User: What surface does my nanobody cover on its target, a TfoX N-terminal domain-containing protein from Paracoccus?

Target: MVRDPGLEQAIRDDLGDVPALSEKPMFGGLCFLSHGNMICAARQGGAMYRVGKPRYHDALALPGAAPMIHGGREKPGYVWLPDPQLSDDATRARLTGWALECVAALPPKE

Starting binder: QLQLQESGPGLVKPSETLSLTCTVSGGSISTRDSVWSWIRQPPGKGLEWIGHINYKGETEYNPSLENRVTISVDTSKNQFSLKLSSVTAADTAVYYCARTEEELELMGAFDYRGQGTLVTVSS

Co-folded model of the target and the binder:
């Protein structure tokens, strides 16, 4: 699996001053967390954003956005956006804002 | 350092149950937020997620396999196991156990993985 350092850096720049920001490497990608709660993750071919259930359908309406499918099952509140659409700064900012809104409502993880 | 090791028979007859155990060392299987997964790779194919069990004992299985899969944990032995019933030649694969956190599993990401064990289904 091949990481995409350009996408990772773009997402890192989007996140900026997020409280208690941390990163966790994974096979073929990088996960970004605030107080231990996952915000989003980048890997080859796109990125996943944890927008939460209230924003899920708004996020799916973005061009190219798709449900996250794991083990053949949709995972509500998690949206996949492929690379072509991730080059649009406005789209990334929208998803980032919704993901931060979701994560800000969660208790910190230890 | 956390290590995972698969064990079990390398040869299983058709219609029988494939049974594997993953022994976890260097860490506890009960660690909060941990997800313990089984994945497999049939010859010449990509990785296929089989299912997982989390630290609370809750399971989730690949819908294509769920009628035949049981994943369980034995905290006293720091192990989790896979049983796959009614096997056919299509179940021949390298089987891996793996550990991660639930959100990371959605990306196909595992922070620890065993070396894998080949299980062949053959008469």
């Amino acid at each position: 699996m091949v990481r995409d350092p350009g996408l990772e850096q773009a997402i890192r720049d989007d996140l900026g001053d997020v409280p208690a920001l941390s990163e966790k490497p994974m096979f073929g990608g990088l996960c970004f967390l605030s107080h231990g709660n996952m915000i989003c993750a980048a890997r080859q071919g796109g990125a996943m954003y944890r927008v939460g259930k209230p924003r899920y359908h708004d996020a799916l309406a973005l061009p190219g956005a798709a449900p996250m499918i794991h083990g053949g099952r949709e995972k509500p509140g998690y949206v996949w956006l492929p690379d072509p659409q991730l080059s649009d700064d406005a789209t990334r900012a929208r998803l980032t804002g919704w993901a931060l809104e979701c994560v800000a409502a969660l208790p910190p993880k230890e | 350092q956390l290590q995972l090791q698969e064990s079990g028979p390398g040869l299983v007859k058709p219609s029988e149950t494939l049974s594997l155990t993953c022994t976890v060392s260097g860490g506890s299987i009960s660690t909060r937020d941990s997800v313990w997964s089984w994945i497999r790779q049939p010859p010449g194919k990509g990785l296929e997620w089989i299912g997982h069990i989390n630290y609370k004992g809750e399971t989730e299985y690949n819908p294509s396999l769920e009628n035949r899969v049981t994943i369980s944990v034995d905290t006293s032995k720091n192990q989790f196991s896979l049983k796959l019933s009614s096997v056919t030649a299509a179940d021949t694969a390298v089987y891996y156990c793996a550990r991660t956190e639930e959100e990371l599993e959605l990306m196909g990401a595992f922070d620890y993985r065993g070396q894998g064990t080949l299980v062949t289904v053959s008469s």

Advisor: It covers several strands and their neighboring loops, mainly through CDR3. Target residues M26, C31, M38, M48, Y78 and W80 form a largely nonpolar surface, accompanied by H70 and the basic K24, R43, R50, R73 and K75. All structures and binding effects here are computed, not measured. Numbering runs sequentially along each chain, without an antibody scheme.

User: Call the best design so far the parent, and compare each step with it. Does the binder bind better with L104->G, G108->A and D111->E?

Advisor: No, it is predicted to bind worse. In the parent, L104 rests against target K24, C31 and M38, D111 forms a salt bridge with target K24, and G108 has no stable contact. The variant cannot be placed reliably. Losing leucine's side chain plausibly costs packing, but the edits' effects are inseparable.

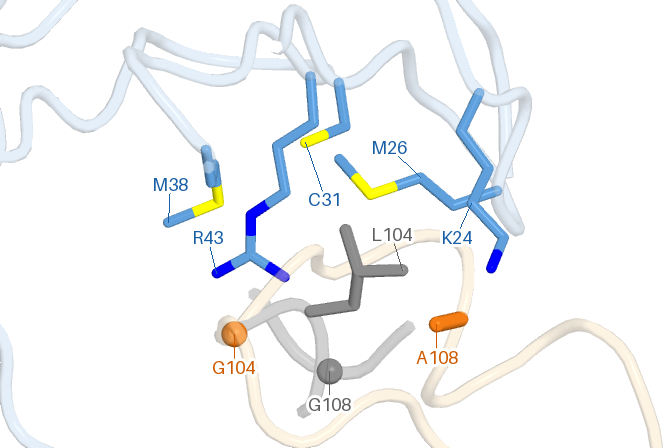
L104->G and G108->A overlaid on the parent's pose, with old side chains gray, new ones orange, and target K24, M26, C31, M38 and R43 blue. Here and below, any dashes link polar atoms that lie close in one sampled model; a bond that most other predictions lack is treated as absent in the text.

User: Would E101->T, E105->V and G108->Q be a step backward?

Advisor: No, a predicted step forward, and all three enter the parent. Binder position 101 still lacks a steady contact, V105 leans on target H70 as the glutamate does, and Q108 grazes target F27. Binder E103 gains a hydrogen bond to target Y78, while binder L104 and L106 reach target M26 and M68, respectively. That may outweigh losing E103's salt bridge to target K109 and some framework packing, though no single edit can take credit.

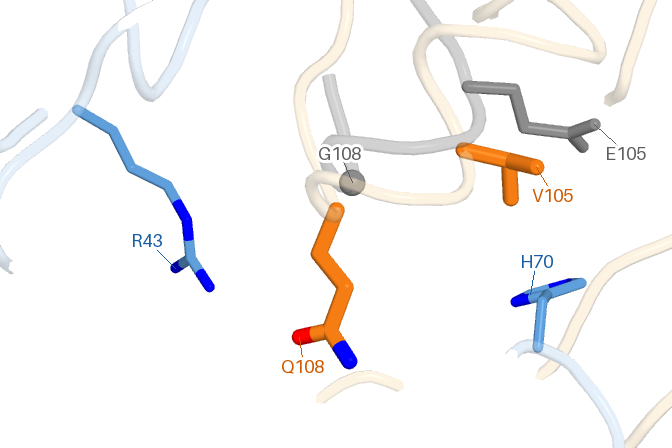
E105->V and G108->Q with target R43 and H70.

User: Is binding lost with L106->M?

Advisor: No, predicted binding is roughly preserved, and the parent keeps leucine. Methionine retains leucine's contacts with target M68, H70 and K75 but loses M48 and Y78. A flexible hydrophobic side chain of similar size apparently serves about as well.

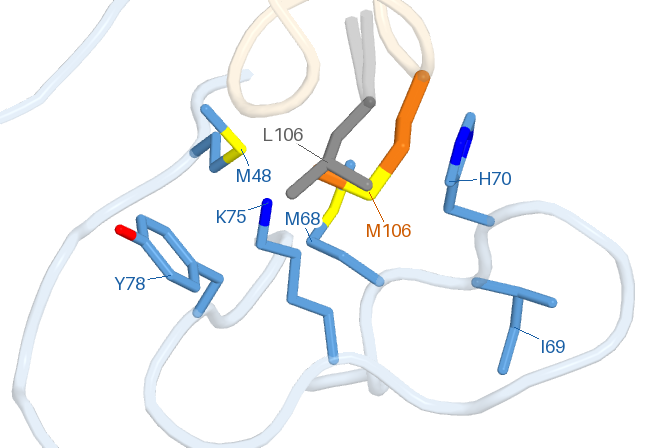
L106->M among target M48, M68, H70, K75 and Y78.

User: Does the binder do better with E60->R, M107->D and F110->W?

Advisor: No, modelled binding is worse. The parent's M107 nestles among target A41, A42, R43, M48 and W80, its F110 lies against target F27, and its E60 only brushes target H70 and G71. The variant has no dependable pose. Burying a charged aspartate in methionine's largely nonpolar niche is a likely cost, although the other edits may contribute.

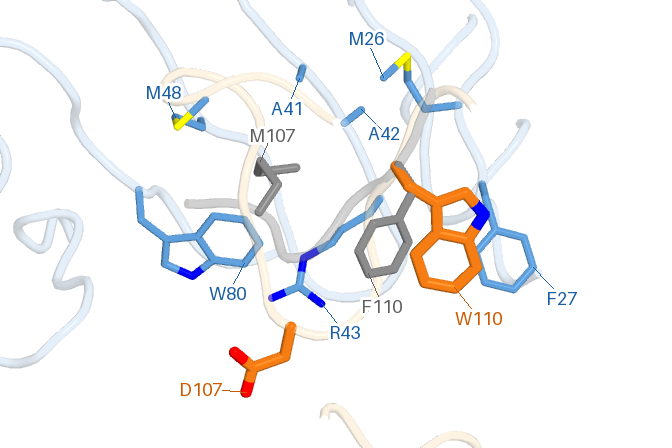
M107->D and F110->W overlaid on the parent's pose, near target F27, A41, R43, M48 and W80.

User: Would L104->H, L106->Y and D111->L set the binder back?

Advisor: Yes, predicted binding worsens greatly. In the parent, L104 touches target M26 and C31, L106 fits among target M48, M68, H70, K75 and Y78, and D111 pairs with target K24. The new contacts are uncertain. Rings bearing polar groups may fit the leucine sites poorly, and leucine at 111 cannot form a salt bridge.

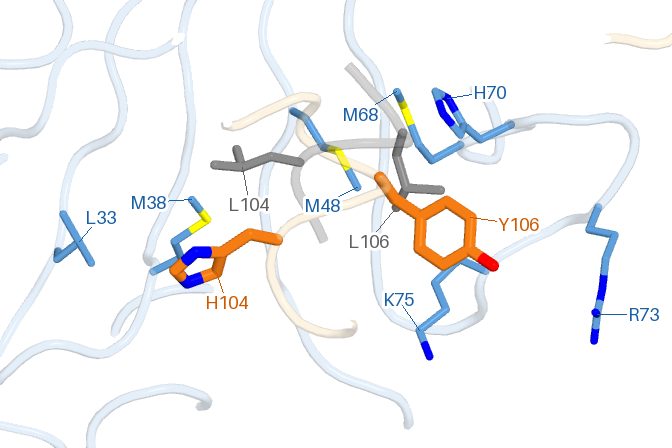
L106->Y and L104->H with target M38, M48, M68, H70 and K75.

User: Is binding lost with E103->T, L106->R and D111->S?

Advisor: Yes, computed binding declines steeply. The parent's E103 and D111 form salt bridges with target R50 and K24, respectively. Both acids disappear, and arginine brings positive charge to a leucine site beside target K75. Any of these could hurt, and no trustworthy pose emerges to distinguish them.

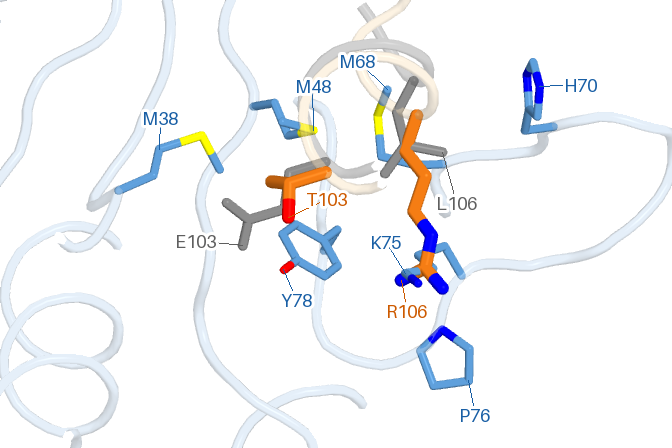
E103->T and L106->R overlaid on the parent's pose, near target M38, M48, H70, K75 and Y78.

User: Does binding improve with E60->D, E103->Y and F110->D?

Advisor: No, it is expected to weaken. Binder E60 hardly meets the target, but tyrosine at 103 gives up the charge that pairs with target R50, and aspartate at 110 removes the ring against target F27. Those two seem the likelier causes, though the variant's placement is unresolved.

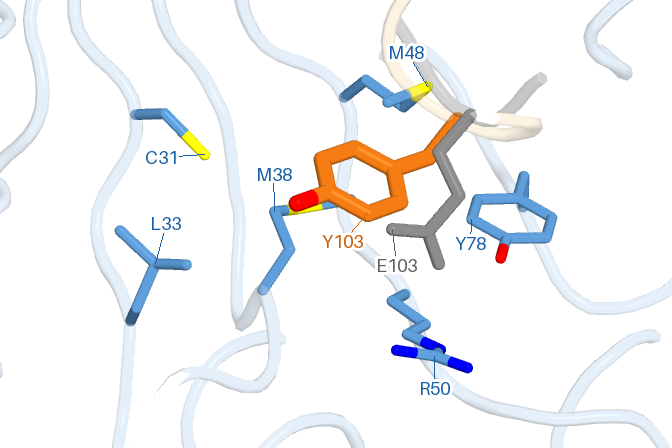
E103->Y with target M38, M48, R50 and Y78.

User: Would H52->Y, E103->A and D111->N be a step backward?

Advisor: Yes, a large one in the prediction. The parent's H52 hydrogen-bonds to target H70, and tyrosine may not fit that geometry. Alanine and asparagine also remove the charges facing target R50 and K24. With three edits and no reliable pose, the cause remains an inference.

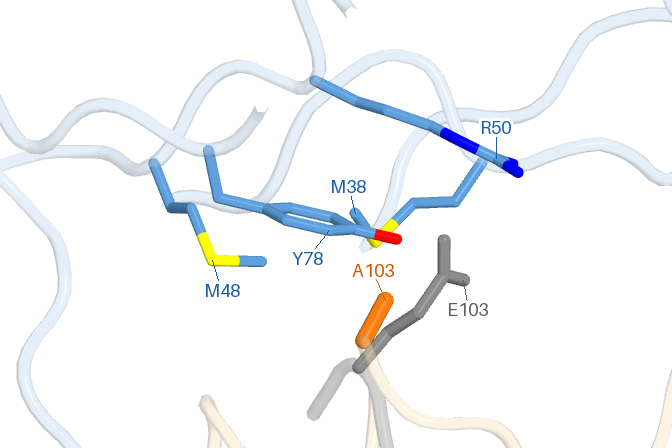
E103->A with target M38, M48, R50 and Y78.

User: Is binding lost with F110->Y?

Advisor: No, predicted binding is gained, and Y110 joins the parent. Both residues lie against target F27 and share a backbone-to-backbone hydrogen bond with it. The added hydroxyl may suit a partly exposed position, but the unchanged contacts do not explain the gain.

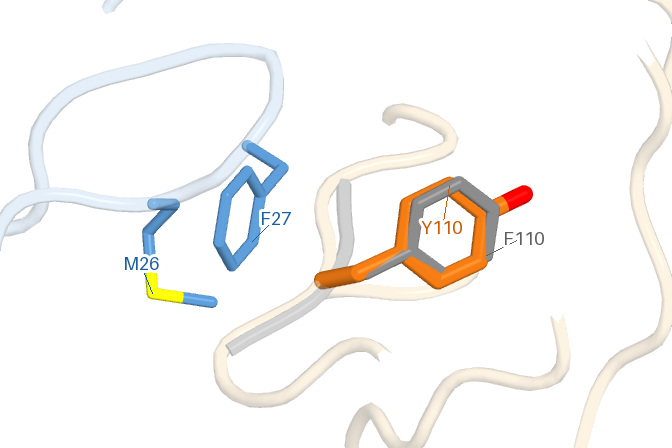
F110->Y beside target M26 and F27.

User: Does the binder bind better with Y110->W?

Advisor: No, it is predicted to bind worse, so tyrosine stays. Tryptophan keeps both the packing and the backbone hydrogen bond with target F27. Its larger ring finds no new partner, and the contacts leave the decline unexplained.

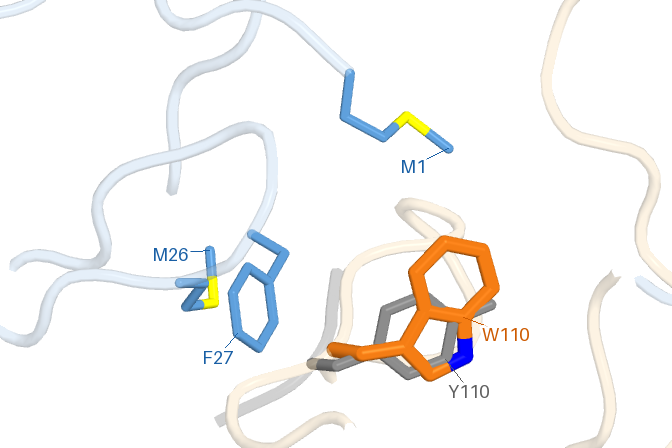
Y110->W beside target M1, M26 and F27.

User: Would E102->T be a step backward?

Advisor: No, the prediction is more like standing still, and the parent keeps E102. Neither side chain holds a lasting target contact, which probably explains the tolerance. Elsewhere, binder D33 gains a salt bridge to target K109 and binder W49 meets target G71, without evident benefit.

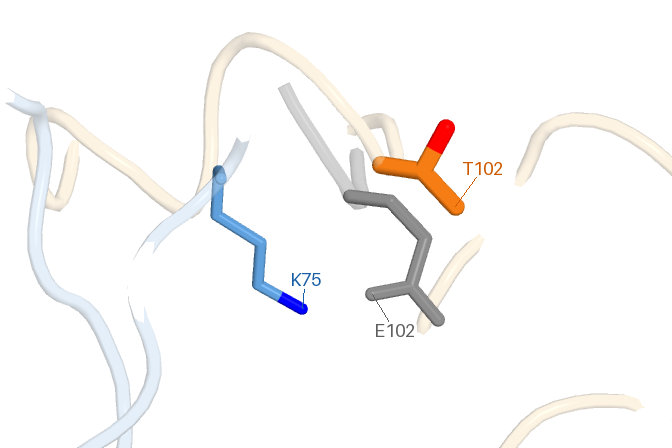
E102->T with target K75.

User: Is binding lost with A109->L?

Advisor: No, modelled binding gains greatly, and L109 is carried forward. Alanine touches only target M26, whereas leucine also reaches target G28, G29 and R43. Binder M107 picks up target A47 too. Glycines leave their backbone accessible, so leucine probably fills vacant space against that loop.

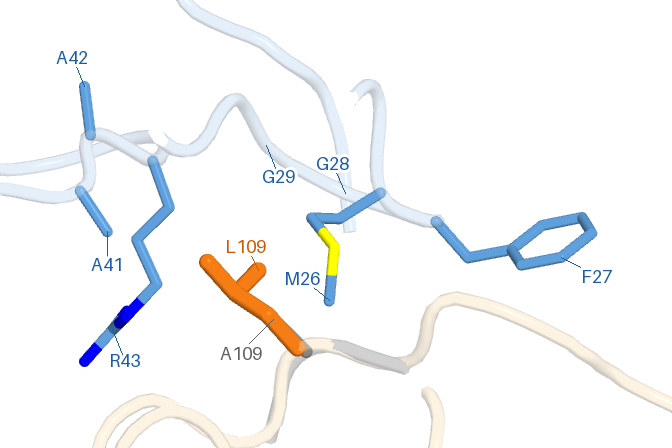
A109->L among target M26, G28, G29 and R43.

User: Does the binder do better with V105->I, L109->N and Y110->L?

Advisor: No, predicted binding is far worse. The parent's V105 touches target H70, its L109 sits by target M26, G28, G29 and R43, and its Y110 bonds to the backbone of target F27. Where the variant sits is unclear. Polar asparagine may be a poor substitute for leucine's packing, but losing the ring at 110 or enlarging 105 could also matter.

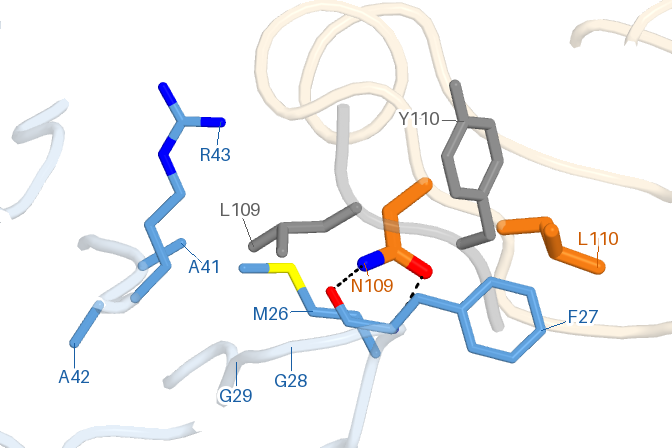
L109->N and Y110->L with target M26, F27, G28, G29 and R43.

User: Would E103->W set the binder back?

Advisor: Yes, computed binding worsens sharply. Glutamate bridges to target R50, hydrogen-bonds to target Y78, and lies against both that ring and target M38. Tryptophan touches target K75 and Y78 but makes neither polar link. Binder L104 and V105 also lose target M38 and H70, respectively, suggesting that the bulk disturbs the loop.

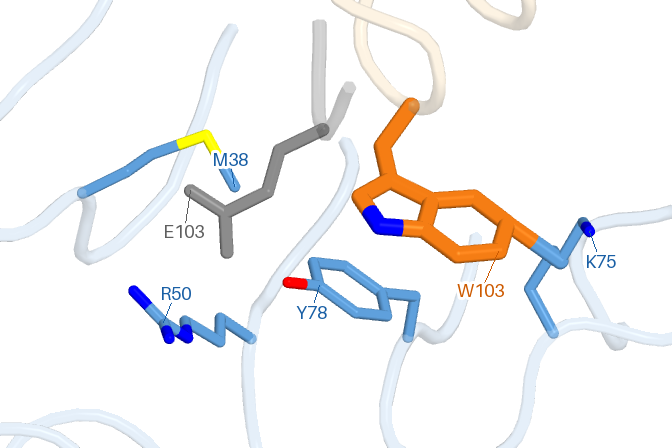
E103->W among target M38, R50, K75 and Y78.

User: Is binding lost with D111->K?

Advisor: Yes, predicted binding falls a long way. Lysine still touches target M26, but aspartate's packing and salt bridge with target K24 vanish, and the two lysines probably repel. Binder L104 loses target M38 and binder L109 loses target R43. A new contact between binder L47 and target F27 evidently does not compensate.

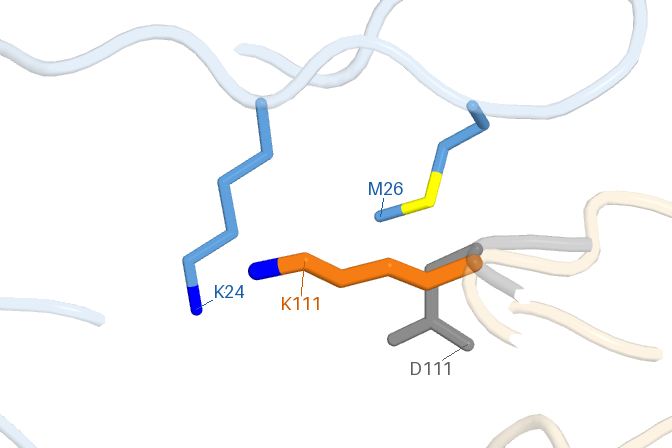
D111->K beside target K24 and M26.

User: Does binding improve with V105->A?

Advisor: No, it is expected to stay about the same, and the parent keeps valine. Valine rests on target H70, while alanine only skims it, and binder M107 loses target A47. Neither contact seems to contribute much.

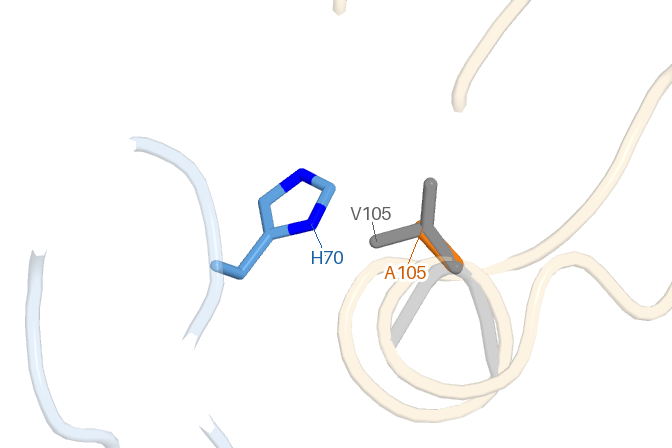
V105->A beside target H70.

User: Would L104->V be a step backward?

Advisor: Yes, modelled binding worsens. The shorter valine keeps target M26 and C31 but no longer reaches M38. Next door, binder E103 loses its packing and hydrogen bond with target Y78, though it gains a salt bridge to target K109. Leucine's reach may both fill this site and help position its neighbor.

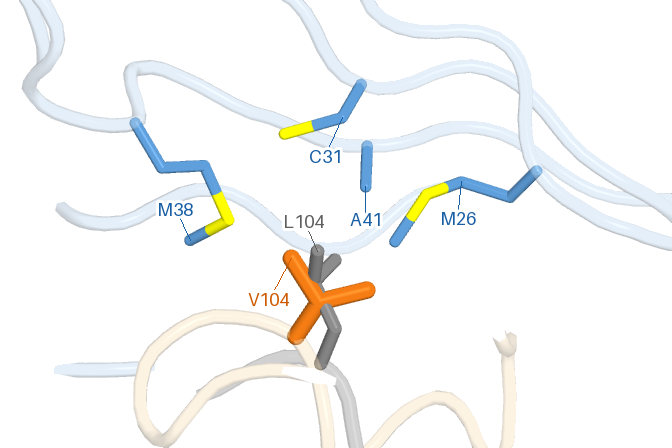
L104->V among target M26, C31, M38 and A41.

User: Is binding lost with E103->M?

Advisor: Yes, predicted binding declines. Methionine keeps glutamate's packing against target M38 and Y78, but loses the salt bridge to target R50 and the hydrogen bond to Y78. Binder L104 also slips off target M38. Similar shape appears insufficient without the carboxylate.

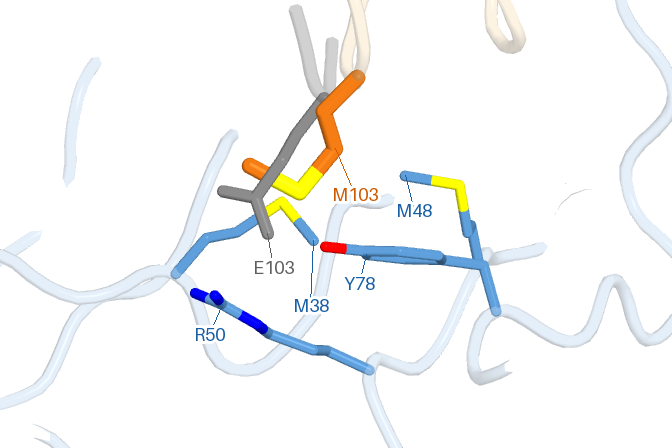
E103->M among target M38, M48, R50 and Y78.

User: Which design comes out best overall?

Advisor: The parent carrying E101->T, E105->V, G108->Q, A109->L and F110->Y. It is predicted to bind far better than the starting binder, with moderate confidence in its interface.

Final binder: QLQLQESGPGLVKPSETLSLTCTVSGGSISTRDSVWSWIRQPPGKGLEWIGHINYKGETEYNPSLENRVTISVDTSKNQFSLKLSSVTAADTAVYYCARTTEELVLMQLYDYRGQGTLVTVSS

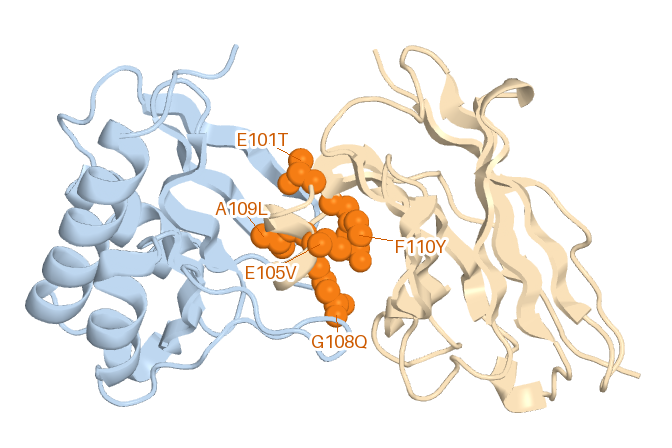
The whole final complex, with the target pale blue, the binder pale orange and side chains that differ from the start as orange spheres.

User: What does this target want from a binder?

Advisor: The predictions favor a hydrophobic stretch of CDR3 flanked by two acids. Binder E103 pairs with target R50 and Y78, and binder D111 with target K24, each supported by edits made alone.

Between them, the binder does best with leucine at 104, reaching target M38, and leucine at 109, against target M26 and the glycine loop. Binder position 106 accepts leucine or methionine near target M68 and H70. Binder M107 sits snugly by target M48 and W80, although no edit isolates its contribution. At binder position 110, whose backbone bonds to target F27, tyrosine is favored over phenylalanine and tryptophan. Binder positions 102 and 105 look more forgiving.

The predictions argue against removing or reversing the flanking acids' charges, shortening binder L104, or putting tryptophan at 103 or 110. More tentatively, since the evidence comes from combined edits, they disfavor charged or polar side chains at binder positions 106, 107 and 109.